Biochemist: Which surface does this antibody Fv cover on probable weak neurotoxin 3FTx-Lio1, from Erythrolamprus poecilogyrus?

Target: LNCRKCDETVCQLYWTCTEAETLCYILKNKTDTMGLQAIQGCAETCPVPEPDQEVKCCKTDYCNSYF

Starting antibody: VH: EVQLVESGGGLVQPGGSLRLSCAASGFTFSKFYMNWVRQAPGKGLEWVGEIRVKPNSYTTHYAESVKGRFTISRDDSKNSLYLQMNSLKTEDTAVYYCARNPQMRPRPGAETTGTDPWGQGTTVTVSS VL: DIVMTQTPLSLSVTPGQPASISCKSSQSLEGDSGLIFLNWVLQKPGQSPQRLIYEGSIRYSGVPDRFSGSGSGTDFTLKISRVEAEDVGVYYCMQSLEDPTFGQGTKLEIK

The predicted pose of the binder on its target:
């Protein structure tokens, strides 16, 4: 599985998940409507968002590129 | 702030071996896939190979032209990337560059200038 | 093993005039996600390569807006709206859908 991997400073637009990581995710604040500050990566289980956040989890290559 | 410096190039005979190094600074080296790219004299760019990160068990991928002869490794504690070149051919004569993942970028809205740099390169000459 | 073919291989341009470089790939560079895995790189005389464009059309930070990328599928174009003396060098397209491969390069010179 390949996902987009973005932290606070850098996006790596190509990233291969580990074998245990079966999901791509994108996590953003609800106020960030365009997702410009979204955190993205691979996961074993879908991250649980805080009340002011929303998350999308998906299972196809680069499916977390956009909400 | 991101800096990559290659070293270890030189003159070597066909069939010989050489080890290149790339020293990294200004970023968290252990979080990035790293690549080697080469350029023969008067020629274009050719991707050589990639090494991934510890969670991926440092898996490597190579161009067909070097597969079985070249080995990429890294030492995350020293912020260093390596290219071991064995069974060298005259066709391996080139300037060798190291670079981060070719598909990386700063976050949108950052005002930092400059792109993700390549190193200055180190020259390998394979000649009788 | 995706083959990248650039045209022209050499281009001579009067300063202030536009330039256009074509890049064709042997297979689509649009992934299943709809992302475009096409990049442009410039190597100025005596310098290391520098990144210009990613995702087919998005400029890296610090790249002047006179550079624009376009295209989809297998056909891509880099345009310079008004060539300046500092734009001389060799332009490469590069695919990043799989293990990277480069076009042959297009040498841009001032006439």
């Amino acid at each position: 599985l390949n996902c987009r991997k973005c932290d606070e400073t850098v996006c790596q637009l190509y990233w291969t998940c580990t074998e245990a990581e079966t999901l791509c995710y994108i996590l953003k604040n609800k106020t960030d409507t365009m997702g410009l500050q979204a955190i993205q990566g691979c996961a074993e289980t879908c991250p649980v968002p805080e009340p002011d956040q929303e998350v999308k989890c998906c299972k196809t290559d680069y499916c977390n590129s956009y909400f | 702030e991101v800096q990559l410096v290659e070293s270890g190039g030189g003159l070597v005979q066909p069939g010989g071996s050489l080890r290149l190094s790339c020293a990294a600074s200004g970023f968290t080296f252990s979080k990035f896939y790293m690549n080697w790219v080469r350029q023969a004299p008067g020629k274009g760019l050719e991707w050589v190979g990639e090494i991934r990160v510890k969670p991926n068990s440092y898996t490597t991928h190579y161009a067909e032209s070097v597969k079985g002869r070249f080995t990429i490794s890294r030492d995350d504690s020293k912020n260093s990337l390596y290219l071991q070149m064995n069974s060298l051919k005259t066709e391996d004569t080139a300037v060798y560059y190291c670079a981060r993942n070719p598909q990386m970028r700063p976050r949108p809205g950052a005002e930092t200038t400059g792109t993700d740099p390549w190193g200055q390169g180190t020259t390998v000459t394979v000649s009788s | 093993d995706i083959v990248m073919t650039q045209t022209p291989l050499s281009l001579s341009v009067t300063p202030g005039q536009p330039a256009s470089i074509s890049c064709k790939s042997s297979q689509s560079l649009e992934g299943d996600s709809g992302l475009i895995f096409l990049n442009w790189v410039l190597q100025k005389p005596g310098q290391s390569p520098q990144r210009l464009i990613y995702e087919g059309s998005i400029r890296y930070s610090g790249v002047p807006d006179r550079f624009s990328g376009s295209g989809s599928g297998t056909d891509f174009t880099l345009k310079i709206s008004r060539v300046e003396a500092e734009d001389v060098g060799v332009y490469y397209c590069m695919q990043s859908l799989e293990d990277p491969t480069f076009g042959q390069g297009t040498k841009l010179e001032i006439k």

Structural biologist: The heavy chain covers mainly target Asp7 to Thr16, and the light chain the patch around Arg4 and Tyr62. These structures and binding effects, however plausible, are computed rather than measured. Numbering is sequential along each chain; antibody residues are marked heavy or light, and the rest are the target's.

Biochemist: What comes of heavy lysine 31 to histidine, arginine 105 to phenylalanine and alanine 110 to glycine?

Structural biologist: The lysine's backbone hydrogen-bonds to Gln12, the arginine touches Cys11 and Leu13, and the alanine has no lasting partner. Predicted affinity is higher, making this the running best. Heavy Phe105 adds packing on Cys11, plausibly suiting that nonpolar patch, though no substitution is isolated.

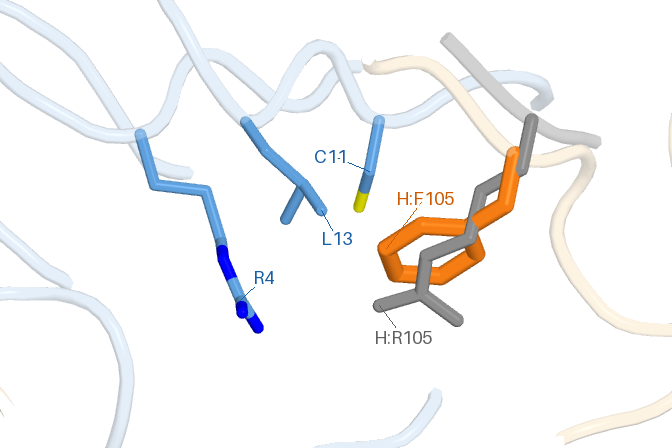
Heavy arginine 105 (gray) to phenylalanine (orange), with target Arg4, Cys11 and Leu13 (blue). These views use one predicted model apiece and draw its polar contacts as dashes; some don't hold up in repeat predictions, and the text doesn't count them.

Biochemist: And heavy phenylalanine 32 to threonine, tyrosine 33 to leucine and arginine 52 to lysine?

Structural biologist: The phenylalanine lies against Val10 and Gln12, the tyrosine against Tyr14 and Trp15, and the arginine hydrogen-bonds to Tyr14 and Thr16. The modelled interaction gets much weaker. No reliable placement emerges, perhaps because both aromatic rings are gone.

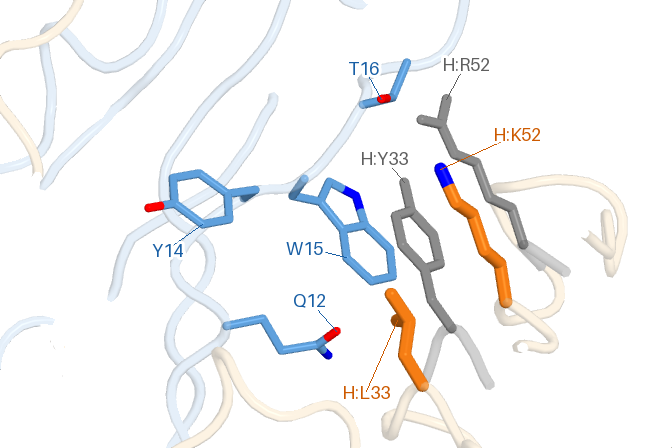
Heavy tyrosine 33 to leucine and arginine 52 to lysine, with target Tyr14, Trp15 and Thr16.

Biochemist: Heavy histidine 31 to tyrosine?

Structural biologist: The histidine's backbone bonds to Gln12. This is predicted to weaken binding. That bond survives, but heavy Gln103 and heavy Arg107 lose contacts, suggesting an indirect cost of the larger ring.

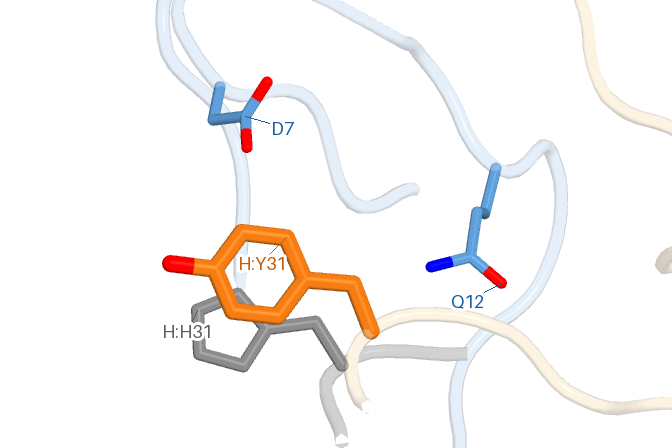
Heavy histidine 31 to tyrosine, with target Asp7 and Gln12.

Biochemist: What about heavy tyrosine 33 to leucine, glutamate 50 to phenylalanine and valine 53 to phenylalanine?

Structural biologist: Besides its packing, the tyrosine hydrogen-bonds to Thr16's backbone; the glutamate grazes Tyr14, and the valine meets Trp15. Predicted affinity is far lower. The pose is again uncertain, casting suspicion on the shared tyrosine replacement.

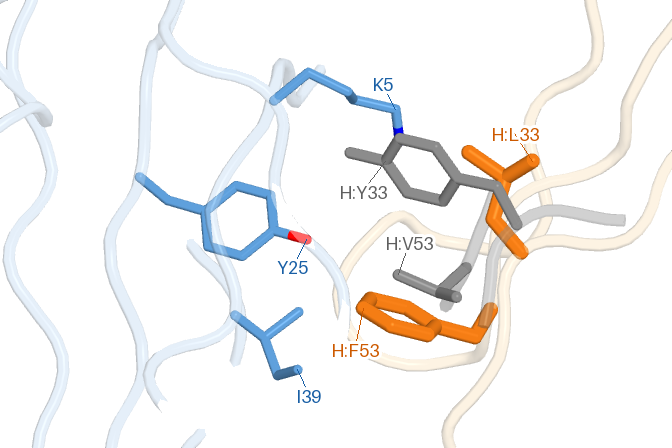
Heavy tyrosine 33 to leucine and valine 53 to phenylalanine, old binder overlaid on the new pose, with target Lys5, Tyr25 and Ile39.

Biochemist: Heavy arginine 52 to lysine and proline 55 to glutamate, with light leucine 35 to alanine?

Structural biologist: The arginine bonds to Tyr14 and Thr16, the proline brushes Thr18, and the leucine rests on Tyr62 and Ser65. The set is predicted to improve binding and carries forward. Heavy Lys52 keeps the Tyr14 bond, heavy Glu55 reaches Trp15, and light Ser33 hydrogen-bonds to Tyr62's backbone. These gains may outweigh the leucine's lost packing.

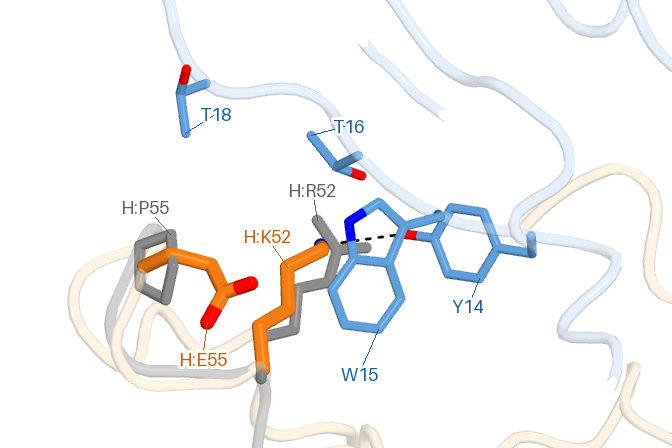
Heavy arginine 52 to lysine and proline 55 to glutamate, with target Tyr14, Trp15, Thr16 and Thr18.

Biochemist: Light glycine 31 to valine?

Structural biologist: The glycine makes no consistent contact. The modelled interaction gets stronger, giving a new running best. The valine sits against Tyr62, probably supplying a nonpolar surface for that ring.

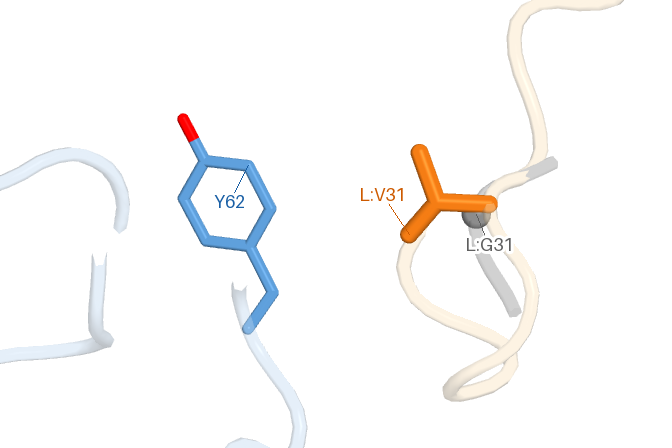
Light glycine 31 to valine, with target Tyr62.

Biochemist: How about heavy asparagine 101 to valine and methionine 104 to tyrosine, with light glutamate 55 to valine?

Structural biologist: The asparagine skims Tyr14, the methionine meets Gln12, and the glutamate salt-bridges Arg4 while contacting Leu13 and Tyr66. Predicted affinity is about unchanged, so the running best stands. The bridge disappears, but new packing, including heavy Tyr104 on Val10, may compensate.

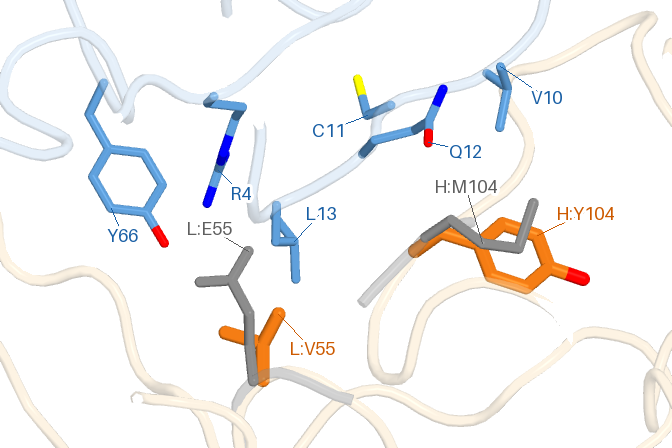
Heavy methionine 104 to tyrosine and light glutamate 55 to valine, with target Arg4, Val10, Gln12 and Tyr66.

Biochemist: Heavy asparagine 56 to glutamine, glutamine 103 to asparagine and phenylalanine 105 to valine?

Structural biologist: The originals bond to the backbones of Thr16, Leu13 and Cys11, respectively. This trial is predicted to diminish binding. Those bonds persist, but heavy Val105 lacks the ring's packing on Cys11, a possible contributor.

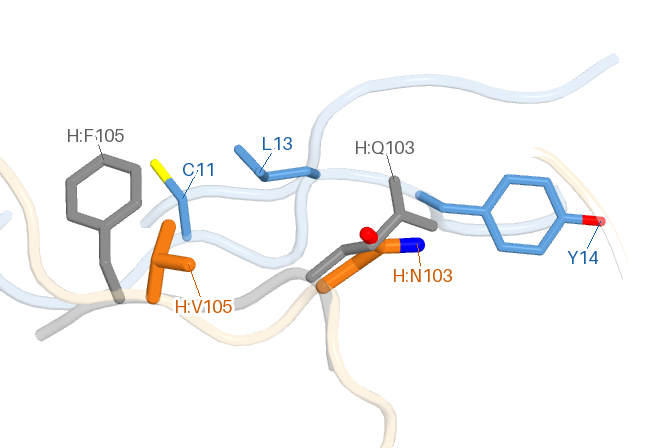
Heavy glutamine 103 to asparagine and phenylalanine 105 to valine, with target Cys11, Leu13 and Tyr14.

Biochemist: And heavy glutamine 103 to glutamate and glycine 110 to serine, with light tyrosine 60 to phenylalanine?

Structural biologist: The glutamine leans on Tyr14, the glycine grazes Thr9, and the tyrosine has no regular partner. Predicted affinity is lower. Their replacements' contacts hardly differ, but heavy Met104 leaves Gln12 and heavy Glu55 nears target Glu21, where like charges may repel.

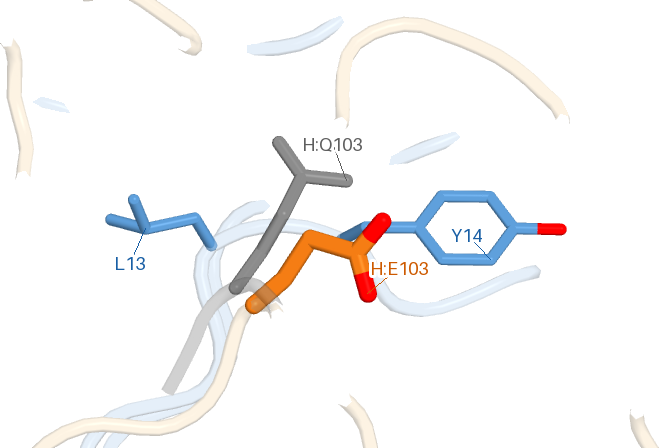
Heavy glutamine 103 to glutamate, with target Leu13 and Tyr14.

Biochemist: Heavy phenylalanine 32 to threonine, with light glycine 34 to alanine and glutamate 55 to aspartate?

Structural biologist: The phenylalanine covers Val10 and Gln12, the glycine brushes Tyr66, and the glutamate engages Arg4, Leu13 and Tyr66. Together they are predicted to impair binding severely. Light Ala34 gains Tyr62 and Ser65, but heavy Thr32 only skims Gln12 and light Asp55 retains just the salt bridge. The shorter side chains probably lack reach.

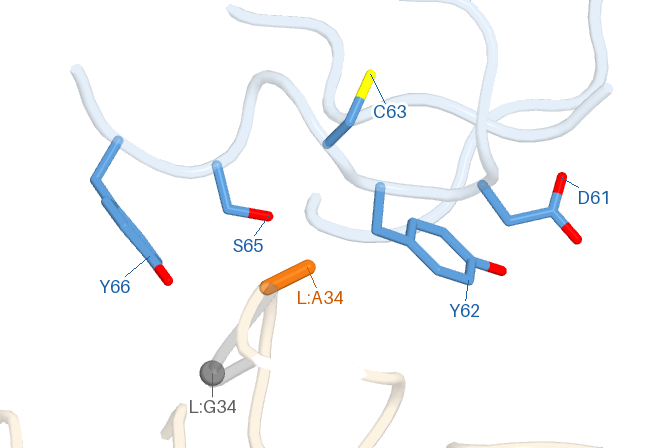
Light glycine 34 to alanine, with target Tyr62, Ser65 and Tyr66.

Biochemist: What of heavy histidine 31 to leucine and glutamine 103 to leucine, with light tyrosine 54 to leucine?

Structural biologist: The histidine contacts Gln12, the glutamine Leu13 and Tyr14, and the tyrosine just reaches Leu13. The modelled interaction gets weaker. The backbone bonds hold, but light Leu54 sits clear of the target and light Val31 leaves Tyr62, which may contribute.

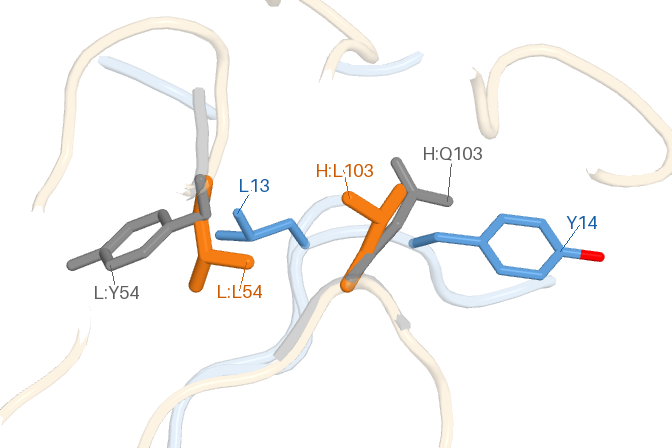
Heavy glutamine 103 to leucine and light tyrosine 54 to leucine, with target Leu13 and Tyr14.

Biochemist: Heavy phenylalanine 32 to tyrosine, glutamate 50 to leucine and arginine 107 to tyrosine?

Structural biologist: The phenylalanine meets Val10 and Gln12, and the glutamate grazes Tyr14. The arginine lies along Glu8 to Cys11 and bonds to the backbones of Asp7, Leu36 and Ala38. Predicted affinity is much lower. Heavy Tyr107 packs broadly but drops the Asp7 and Leu36 bonds, and heavy Tyr32 loses Gln12. A hydroxyl probably cannot replace arginine's spread of hydrogen-bond donors.

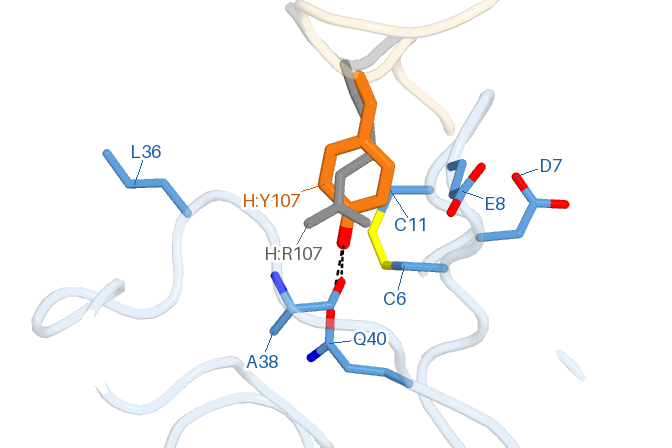
Heavy arginine 107 to tyrosine, with target Asp7, Leu36, Ala38 and Gln40.

Biochemist: And heavy asparagine 56 to histidine and phenylalanine 105 to arginine, with light alanine 35 to isoleucine?

Structural biologist: The asparagine bonds to Thr16, the phenylalanine covers Cys11 and Leu13, and the alanine brushes Ser65 and Tyr66. This is predicted to weaken binding slightly. Heavy Arg105 hydrogen-bonds to Gly35, Leu36 and Gln40, and the other replacements add packing, perhaps nearly offsetting the lost backbone pairing with Cys11.

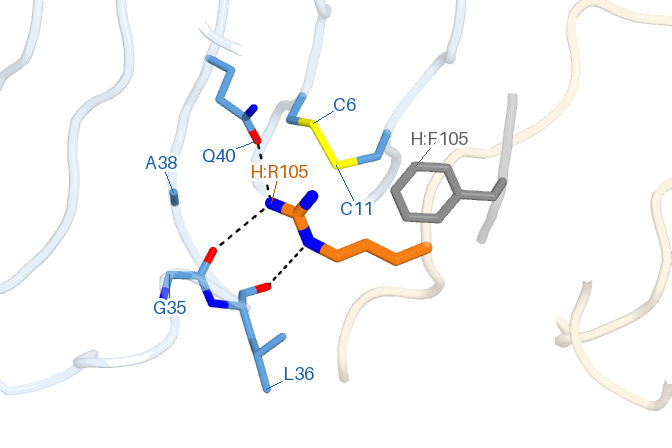
Heavy phenylalanine 105 to arginine, old binder overlaid on the new pose, with target Cys11, Gly35, Leu36 and Gln40.

Biochemist: Heavy valine 53 to methionine?

Structural biologist: The valine rests against Trp15. The modelled interaction gets far weaker. Methionine still meets Trp15, while light Val31 loses Tyr62. The longer side chain may shift the fit, but the contacts don't explain so large an effect.

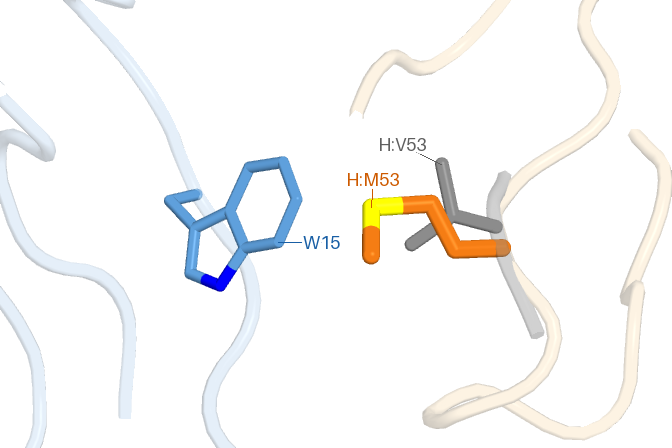
Heavy valine 53 to methionine, with target Trp15.

Biochemist: Heavy asparagine 56 to histidine and phenylalanine 105 to valine, with light serine 33 to glycine?

Structural biologist: The originals bond to the backbones of Thr16, Cys11 and Tyr62, respectively. The combination is predicted to impair binding. Heavy His56 keeps its bond and adds Trp15, but heavy Val105 disengages and light Gly33 lacks the Tyr62 bond, probably loosening both chains' hold.

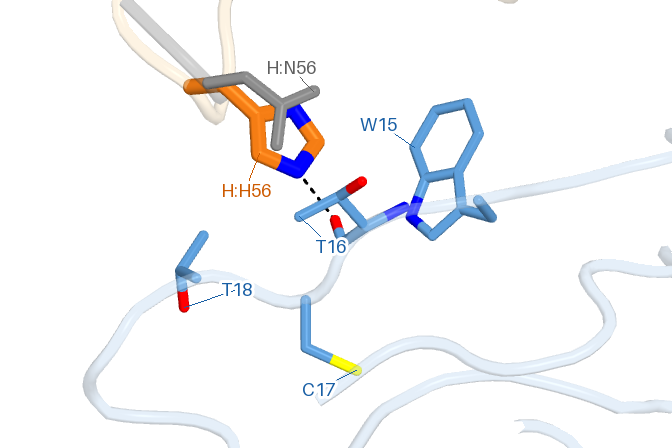
Heavy asparagine 56 to histidine, with target Trp15 through Thr18.

Biochemist: Which design ranks highest overall?

Structural biologist: The one combining the first, fifth and sixth trials: heavy His31, Lys52, Glu55, Phe105 and Gly110, with light Val31 and Ala35. Its predicted affinity is far higher than the start's, with moderate confidence in the interface.

Its sequence: VH: EVQLVESGGGLVQPGGSLRLSCAASGFTFSHFYMNWVRQAPGKGLEWVGEIKVKENSYTTHYAESVKGRFTISRDDSKNSLYLQMNSLKTEDTAVYYCARNPQMFPRPGGETTGTDPWGQGTTVTVSS VL: DIVMTQTPLSLSVTPGQPASISCKSSQSLEVDSGAIFLNWVLQKPGQSPQRLIYEGSIRYSGVPDRFSGSGSGTDFTLKISRVEAEDVGVYYCMQSLEDPTFGQGTKLEIK

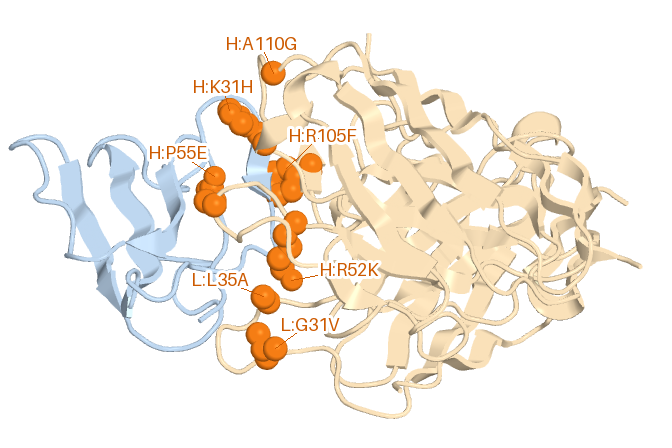
The final complex, target pale blue and binder pale orange, with side chains differing from the start as orange spheres.

Biochemist: So what does this target want?

Structural biologist: The predictions favor aromatics at heavy 32 and 33, against Val10, Gln12, Tyr14 and Trp15, a donor to Tyr14 at heavy 52, and compact valine at heavy 53. They favor heavy Gln103 and heavy Phe105 pairing with the target's backbone, and heavy Arg107 bridging its loops. Around Tyr62 they prefer nonpolar light Val31 and hydrogen-bonding light Ser33. Light Glu55 suits Arg4, though its salt bridge appears replaceable.

Single substitutions argue against tyrosine at heavy 31 and methionine at heavy 53. Grouped ones suggest, less directly, avoiding the loss of either ring at heavy 32 and 33, or of the arginine at heavy 107.